Side-chain swaps in an antibody Fv against a streptococcal hemagglutinin

Target, hemagglutinin from Streptococcus, possibly a single domain of it: MQEFFETDFGEQLKSSVRKTKRQYDGQTIYEVVDKSIPGLKKGDQLYLDGSHKDHIEVFDKRGKFKKVINLDGSVNDVKTKNALGRNI

Starting antibody Fv: VH: DVQLVESGGGLVQPGGSRKLSCAASGFTFKKYAMHWVRQAPEKGLEWVAYISPKGNEKYYADTVKGRFTISRDNPKNTLFLQMTSLRSEDTAMYYCARYEFNKKVFLPVLAVWGAGTTVTVSS VL: DIQLTQSPASLAVSLGQRVTISCRASESVSLDEISYLQWYQQKPGQPPKLLIYAASHLQSGVPARFSGSGSGTDFSLNIHPVEEDDIAMYFCQQSLKDKLTFGGGTKLEIK

This is the structural model for those sequences.
Amino acid sequence: MQEFFETDFGEQLKSSVRKTKRQYDGQTIYEVVDKSIPGLKKGDQLYLDGSHKDHIEVFDKRGKFKKVINLDGSVNDVKTKNALGRNI
Amino acid sequence: DVQLVESGGGLVQPGGSRKLSCAASGFTFKKYAMHWVRQAPEKGLEWVAYISPKGNEKYYADTVKGRFTISRDNPKNTLFLQMTSLRSEDTAMYYCARYEFNKKVFLPVLAVWGAGTTVTVSS
Amino acid sequence: DIQLTQSPASLAVSLGQRVTISCRASESVSLDEISYLQWYQQKPGQPPKLLIYAASHLQSGVPARFSGSGSGTDFSLNIHPVEEDDIAMYFCQQSLKDKLTFGGGTKLEIK
Repeated sequence: MQEFFETDFGEQLKSSVRKTKRQYDGQTIYEVVDKSIPGLKKGDQLYLDGSHKDHIEVFDKRGKFKKVINLDGSVNDVKTKNALGRNI
Repeated sequence: DVQLVESGGGLVQPGGSRKLSCAASGFTFKKYAMHWVRQAPEKGLEWVAYISPKGNEKYYADTVKGRFTISRDNPKNTLFLQMTSLRSEDTAMYYCARYEFNKKVFLPVLAVWGAGTTVTVSS
Repeated sequence: DIQLTQSPASLAVSLGQRVTISCRASESVSLDEISYLQWYQQKPGQPPKLLIYAASHLQSGVPARFSGSGSGTDFSLNIHPVEEDDIAMYFCQQSLKDKLTFGGGTKLEIK
């Protein structure tokens, strides 16, 4: 996550998320605290993919999968479709 | 002063190779994903390739997959497009463009473009 | 892949008139109430210039006579009043898919 927050997308997102004590797949879960972000809601959960660290996975506050986002902030359409129905 | 400058274009024979460069200045290059977009003479825009900020994710248009390779040298602030097996339909102006995230709308946009470099594949 | 169909392919209008350019996507380019559709202007001999992002948001420095609307599969670029500086090609572009695609373009001329 530290390297991600140094990218254009990550740097802009950093002020809108809070580090939690929870982890998934060895990666720290971050919680959305900014209610003004289109496509995200306060309480949504984010983590960096633990395998290749090349995308962000987004879940709602109940742990239901929402989408996969590339490190530039674009939607990863293939990984999003492949992950439908997941929960954390 | 944010600037992108393409180079390496020119005349090449069919089946030949060419490597394009895009020199970035006025911003921290490694923070940004980058694209190549081309435009054949008197035609529309065609997306060619994408590379992530770290260079670990790459995507290509089907028309160039297997023949073109996008790469970057972050310490030197330079983007590349290695082209091989060139065909007449690859004749175009090639632009590099910076992908910029906009938090207000939560998507990236192609906001900064270079002036382009022309590749001509003569039969 | 998402195909974008622009119409008309070209048009000529008098100064001060209204122009509407249509862009239709082969499948939705909207997700989570975000429309992944941009508009670009390209004047002769120049690179493309971003005009509109996310369907309806003006890029910094773009005159207010440009506007965008639409969602899902149907989008429009509107220019009113048309000025001589607006002679250009106009392209829509989607970014919902990893493989970006552009519309075929619309040529605007002043008669």

Binder residues are marked HC for heavy chain or LC for light chain, and unmarked residues belong to the target. Numbering runs sequentially along each chain and follows no antibody scheme. All structures were computed, and whether a swap raised or lowered binding was a prediction that no experiment checked.

The site included a hydrophobic patch where helical Phe9 met the loop residues Ile37 and Pro38, with Asp8 and Gln12 alongside. A second loop, from Leu71 to Asn76, faced both antibody chains, and Glu3, Asp54, Lys67 and Asp77 supplied further charges.

The first variant combined HC Tyr32Ile in CDR-H1 with HC Phe106Met in CDR-H3, and the calculation strongly disfavored it. The isoleucine lost the tyrosine's contact with Asp8. The methionine still reached Phe9, Ile37 and Pro38 and added Gln12, but gave up Leu40 and Ile69. A flexible chain may have filled this patch less well than a ring, although the two swaps could not be judged separately.

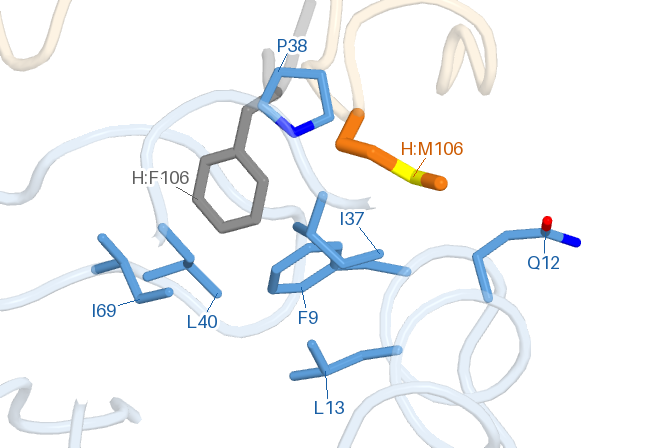
HC Phe106Met near Phe9, Ile37 and Pro38, with the old side chain gray, the new one orange and target residues blue. Dashes in these pictures mark polar contacts in a single prediction; some don't hold up in repeat predictions, and the text doesn't count them.

HC Pro53Ile in CDR-H2, together with LC Asp98Thr in CDR-L3, was favored. The isoleucine kept the proline's contact with Thr7 and extended to Leu71 and Asp72. The threonine removed a negative charge beside Asp77 and added a hydrogen bond to that residue, while giving up one to Asn70. Wider packing and relief of repulsion were both plausible causes, even though LC Lys97 lost its salt bridge to Asp77. Both swaps were carried forward in the best design so far.

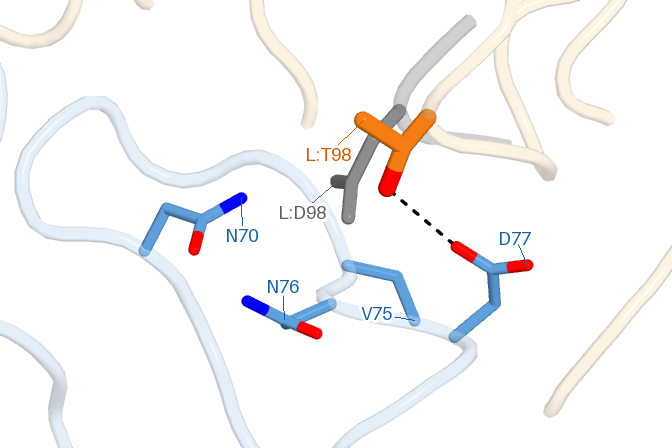
LC Asp98Thr beside Asn70 and Asp77.

Two CDR-H3 swaps, HC Leu107Val and HC Pro108Ile, were strongly disfavored. HC position 107 had no lasting target contact with either side chain. The proline had lain against Gly73 and Ser74, whereas the isoleucine met Asp72 and Ser74. Because proline restricts the backbone, its loss may have altered the loop's shape, but the valine could also have contributed.

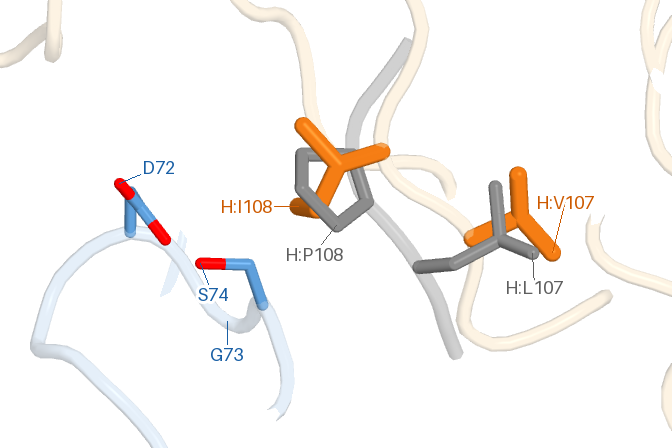
HC Leu107Val and HC Pro108Ile with Asp72, Gly73 and Ser74.

The calculation strongly disfavored HC Phe101Gln, a single swap in CDR-H3. The phenylalanine had rested on Phe9, Gln12 and Gly73 while its backbone hydrogen-bonded to Asp8 and Gln12. Glutamine retained only the Phe9 contact and the bond to Asp8, and HC Lys31 lost its own backbone bond to Asp8. The broad nonpolar ring probably seated the loop against the helix in a way that a flexible amide could not.

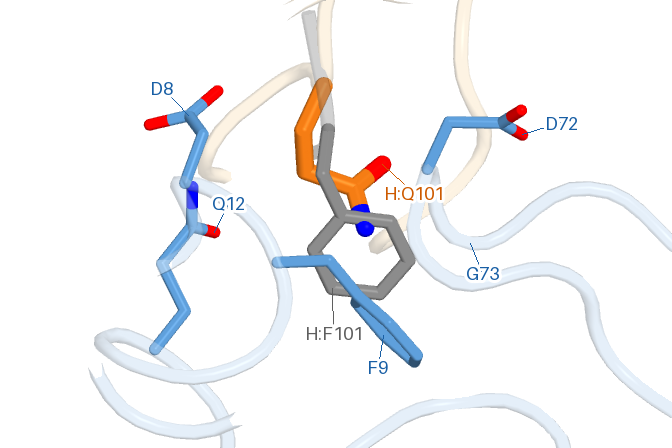
HC Phe101Gln among Asp8, Phe9, Gln12 and Gly73.

HC Tyr32Ser, in CDR-H1, was favored and joined the best design so far. Serine gave up the tyrosine's contact with Asp8, and neighboring HC Lys31 lost its interactions with Thr7, Asp8 and Glu11. In exchange, HC Phe101 settled against Asp8, and HC Lys54 gained a salt bridge to Glu3 and a hydrogen bond to the His52 backbone. Since serine held no contact itself, the benefit was presumably indirect, with a small residue letting other loops sit differently.

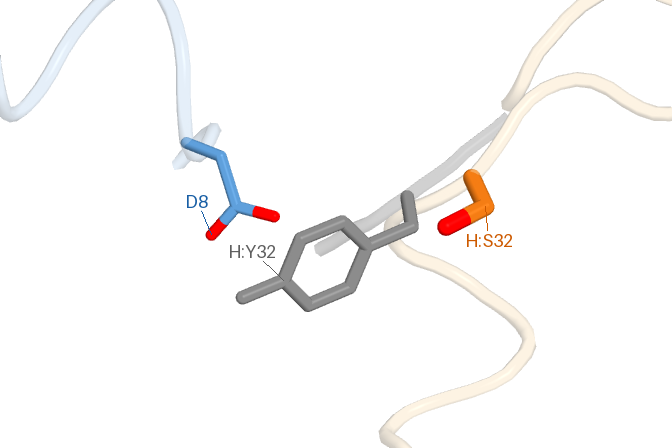
HC Tyr32Ser next to Asp8.

Pairing HC Tyr50Lys in CDR-H2 with HC Tyr99Thr in CDR-H3 gave a disfavored variant. The lysine replaced a hydrogen bond to Asp72 with a salt bridge and also bonded to Ser74, while the threonine lost the packing that HC Tyr99 had made on Ser74. A new salt bridge need not be a gain, because stripping water from charges is costly. That cost, or the loss of either ring, might have explained the result.

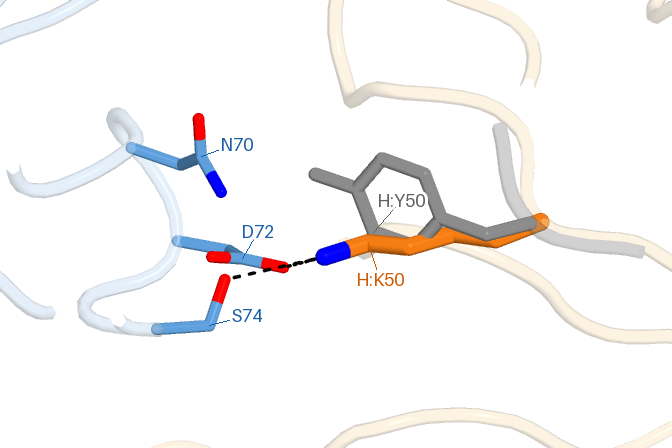
HC Tyr50Lys with Asn70, Asp72 and Ser74.

HC Phe106Tyr with LC His57Tyr left the prediction essentially unchanged, and neither was kept. The HC tyrosine preserved the ring's contacts with Phe9, Gln12, Leu13, Ile37 and Pro38 and added a hydrogen bond to the Gln12 backbone. LC position 57, in CDR-L2, did not engage the target before or after. The patch seemed to accept a hydroxyl without rewarding it.

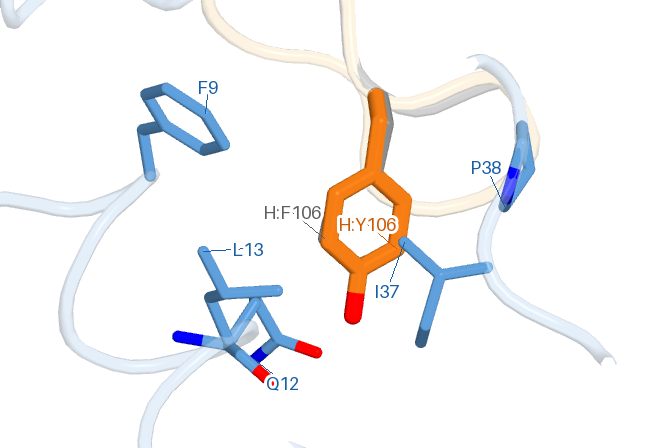
HC Phe106Tyr amid Phe9, Gln12, Leu13, Ile37 and Pro38.

The calculation was indifferent to HC Lys104Val plus HC Leu110Met, both in CDR-H3. Lysine and valine alike only grazed Pro38, and neither residue at HC position 110 made a stable target contact, so little changed at the interface.

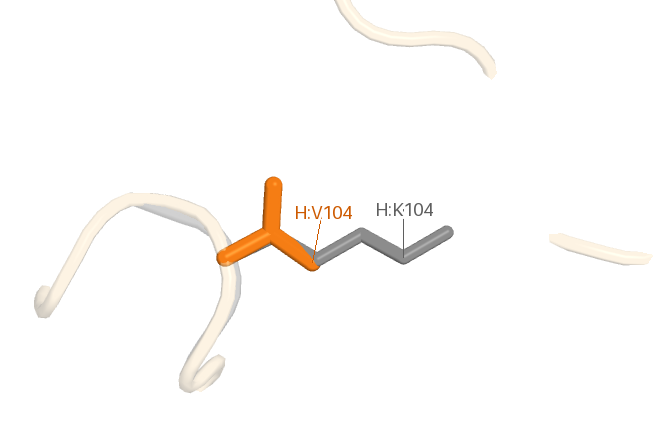
HC Lys104Val, with no target residue near enough to be drawn.

LC Lys97Arg, in CDR-L3, came out neutral. Arginine lay against Asp77 as lysine had, suggesting that either long, positive side chain suited this acidic neighbor.

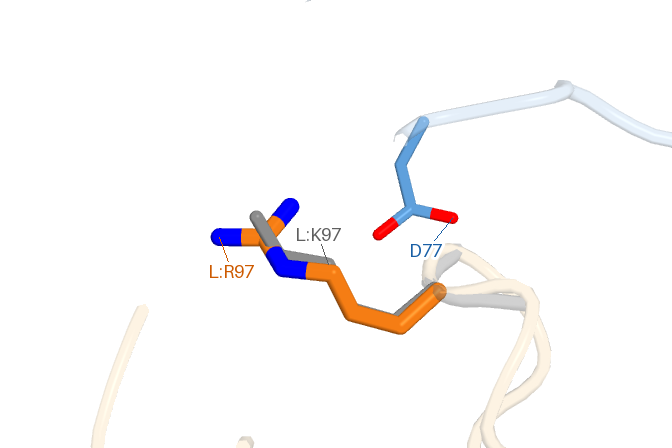
LC Lys97Arg beside Asp77.

A variant with HC Lys31His in CDR-H1 and HC Ala111Asp in CDR-H3 was disfavored. The lysine had only brushed Glu6 and Asp8, and the histidine rested on Thr7. The aspartate made no direct contact, but HC Glu100 now sat near the like-charged Asp8, and CDR-H2 lost hydrogen bonds to His52 and Asp54. Both swaps made the binder's charge more negative, which may have suited this acidic helix poorly.

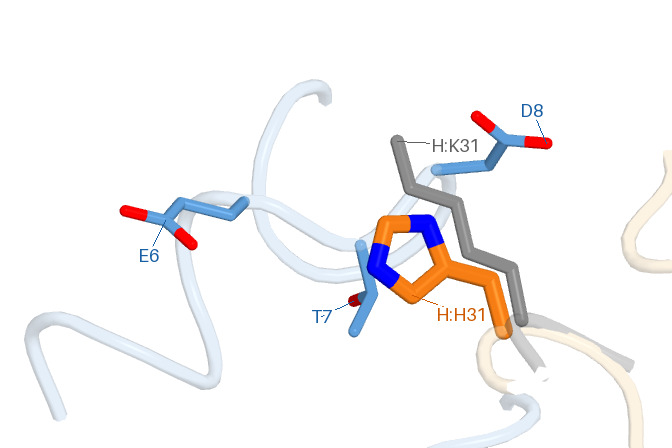
HC Lys31His near Glu6, Thr7 and Asp8.

HC Tyr99Phe was neither favored nor disfavored. The ring stayed against Ser74 without its hydroxyl, so that group appeared dispensable. The threonine tried earlier had lacked the ring and lost this contact.

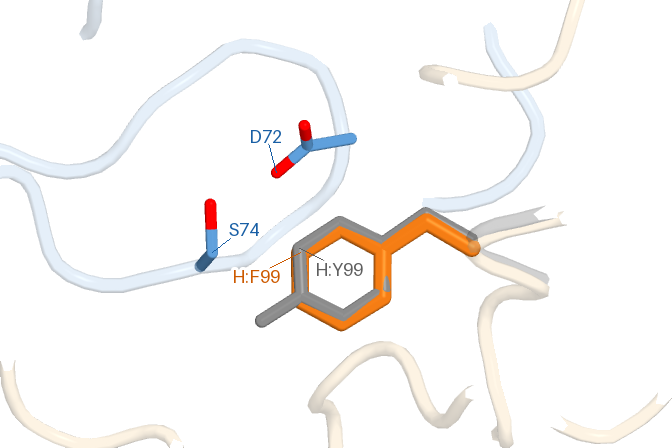
HC Tyr99Phe with Asp72 and Ser74.

The calculation disfavored HC Lys31His combined with LC Lys97Arg. Histidine touched Thr7 and hydrogen-bonded to the Glu6 backbone, while arginine stayed on Asp77. Elsewhere, HC Arg98 gained a salt bridge to Asp8 and HC Lys54 lost its bridge to Glu3. As the LC swap had been neutral alone, histidine was the likelier cause. Being mostly uncharged, it may have forfeited the lysine's longer-range attraction to the acidic helix.

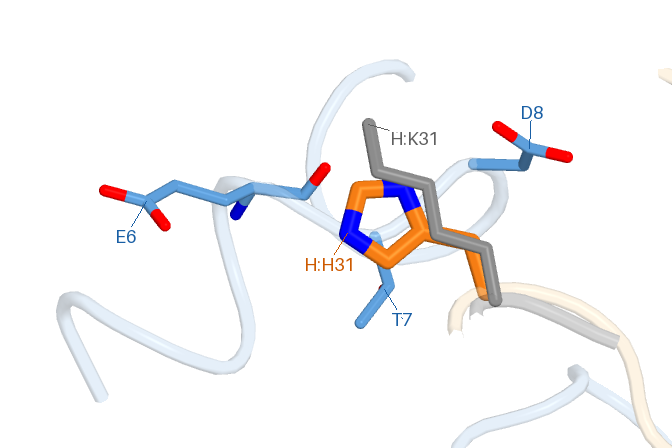
HC Lys31His alongside Glu6, Thr7 and Asp8.

Joining HC Lys31His to HC Phe106Tyr was also disfavored. The histidine lay against Glu6 and Thr7, and the tyrosine kept Gln12, Ile37 and Pro38 but lost Phe9 and Leu13. Histidine had now appeared in three disfavored pairs, which pointed to it as the shared liability, though poorer packing by the tyrosine could have added to the cost here.

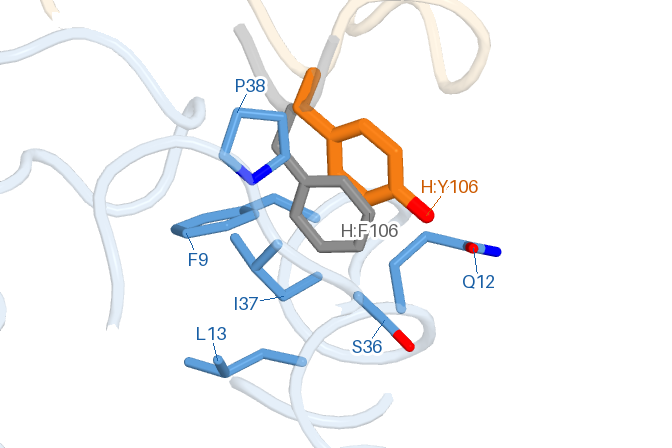
HC Phe106Tyr with Phe9, Gln12, Leu13 and the loop from Ser36 to Pro38.

HC Glu57Leu, in CDR-H2, made no appreciable difference. The glutamate had formed a salt bridge with Lys79 while sitting close to the negative Asp54, and leucine made packing contacts with both. Losing an attraction and a repulsion together may have roughly balanced out.

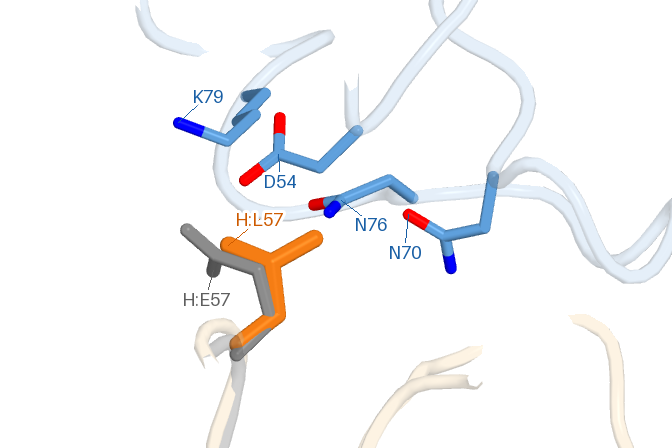
HC Glu57Leu near Asp54 and Lys79.

HC Glu57Asp with HC Phe106Tyr came out about level with the best design so far. The shorter acid kept both the bridge to Lys79 and the unfavorable closeness to Asp54. The tyrosine retained the phenylalanine's contacts and bonded to the Gln12 backbone, again with no evident benefit.

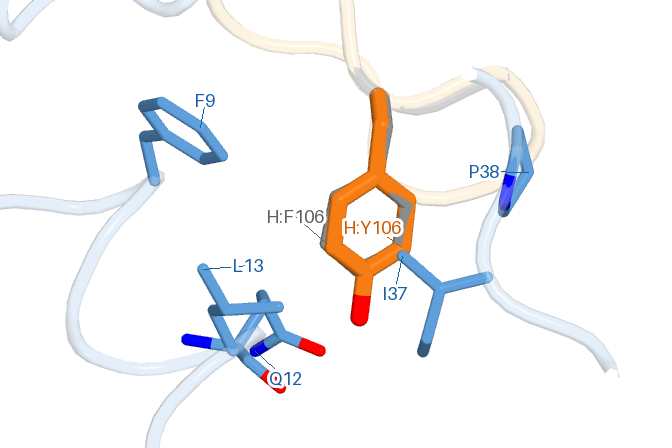
HC Phe106Tyr beside Phe9, Gln12, Leu13, Ile37 and Pro38.

On its own, HC Phe106His was disfavored by the calculation. Histidine held on to Gln12, Ile37 and Pro38 but no longer reached Phe9 or Leu13. Its smaller, more polar ring was probably a poorer match for those hydrophobic helix residues.

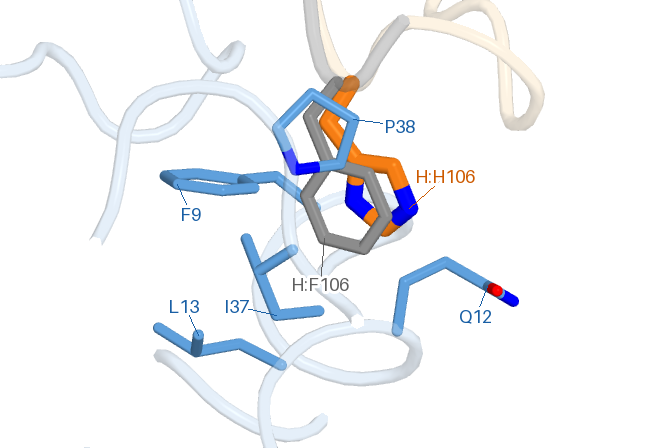
HC Phe106His among Phe9, Gln12, Leu13, Ile37 and Pro38.

The best design overall carried HC Tyr32Ser, HC Pro53Ile and LC Asp98Thr. It was strongly favored over the start, and its interface was predicted with confidence.

Final antibody Fv: VH: DVQLVESGGGLVQPGGSRKLSCAASGFTFKKSAMHWVRQAPEKGLEWVAYISIKGNEKYYADTVKGRFTISRDNPKNTLFLQMTSLRSEDTAMYYCARYEFNKKVFLPVLAVWGAGTTVTVSS VL: DIQLTQSPASLAVSLGQRVTISCRASESVSLDEISYLQWYQQKPGQPPKLLIYAASHLQSGVPARFSGSGSGTDFSLNIHPVEEDDIAMYFCQQSLKTKLTFGGGTKLEIK

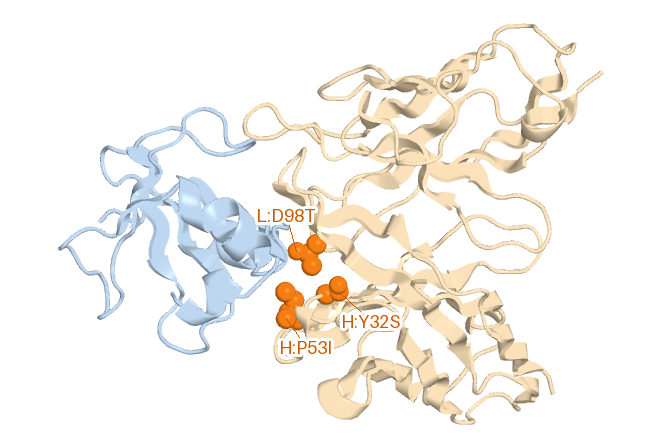
The whole final complex, with the target pale blue, the binder pale orange and the side chains that differ from the start as orange spheres.

Taken together, the predictions favored large aromatic rings around Phe9 and Gln12: phenylalanine at HC 101, and phenylalanine at HC 106, where tyrosine was usually tolerated. Along Asp72 to Ser74, they supported keeping HC Tyr50, HC Pro108 and a tyrosine or phenylalanine at HC 99, although the first two were changed only in pairs. They preferred a small serine at HC 32, and the combination of a hydrophobic isoleucine at HC 53 with an uncharged hydrogen-bonding threonine at LC 98, opposite Asp77. In the final model, LC Leu31, LC Tyr36 and LC Leu96 also surrounded Val75, while HC Lys54 and LC Asp32 paired with Glu3 and Lys67 respectively, but none of these was varied.

The calculation argued against smaller or more polar replacements such as glutamine at HC 101 and histidine at HC 106, and against every pair that replaced HC Lys31 with histidine. It allowed latitude at HC 57, HC 104, HC 110, LC 57 and LC 97, where the swaps tried could be accommodated but brought no predicted gain in binding.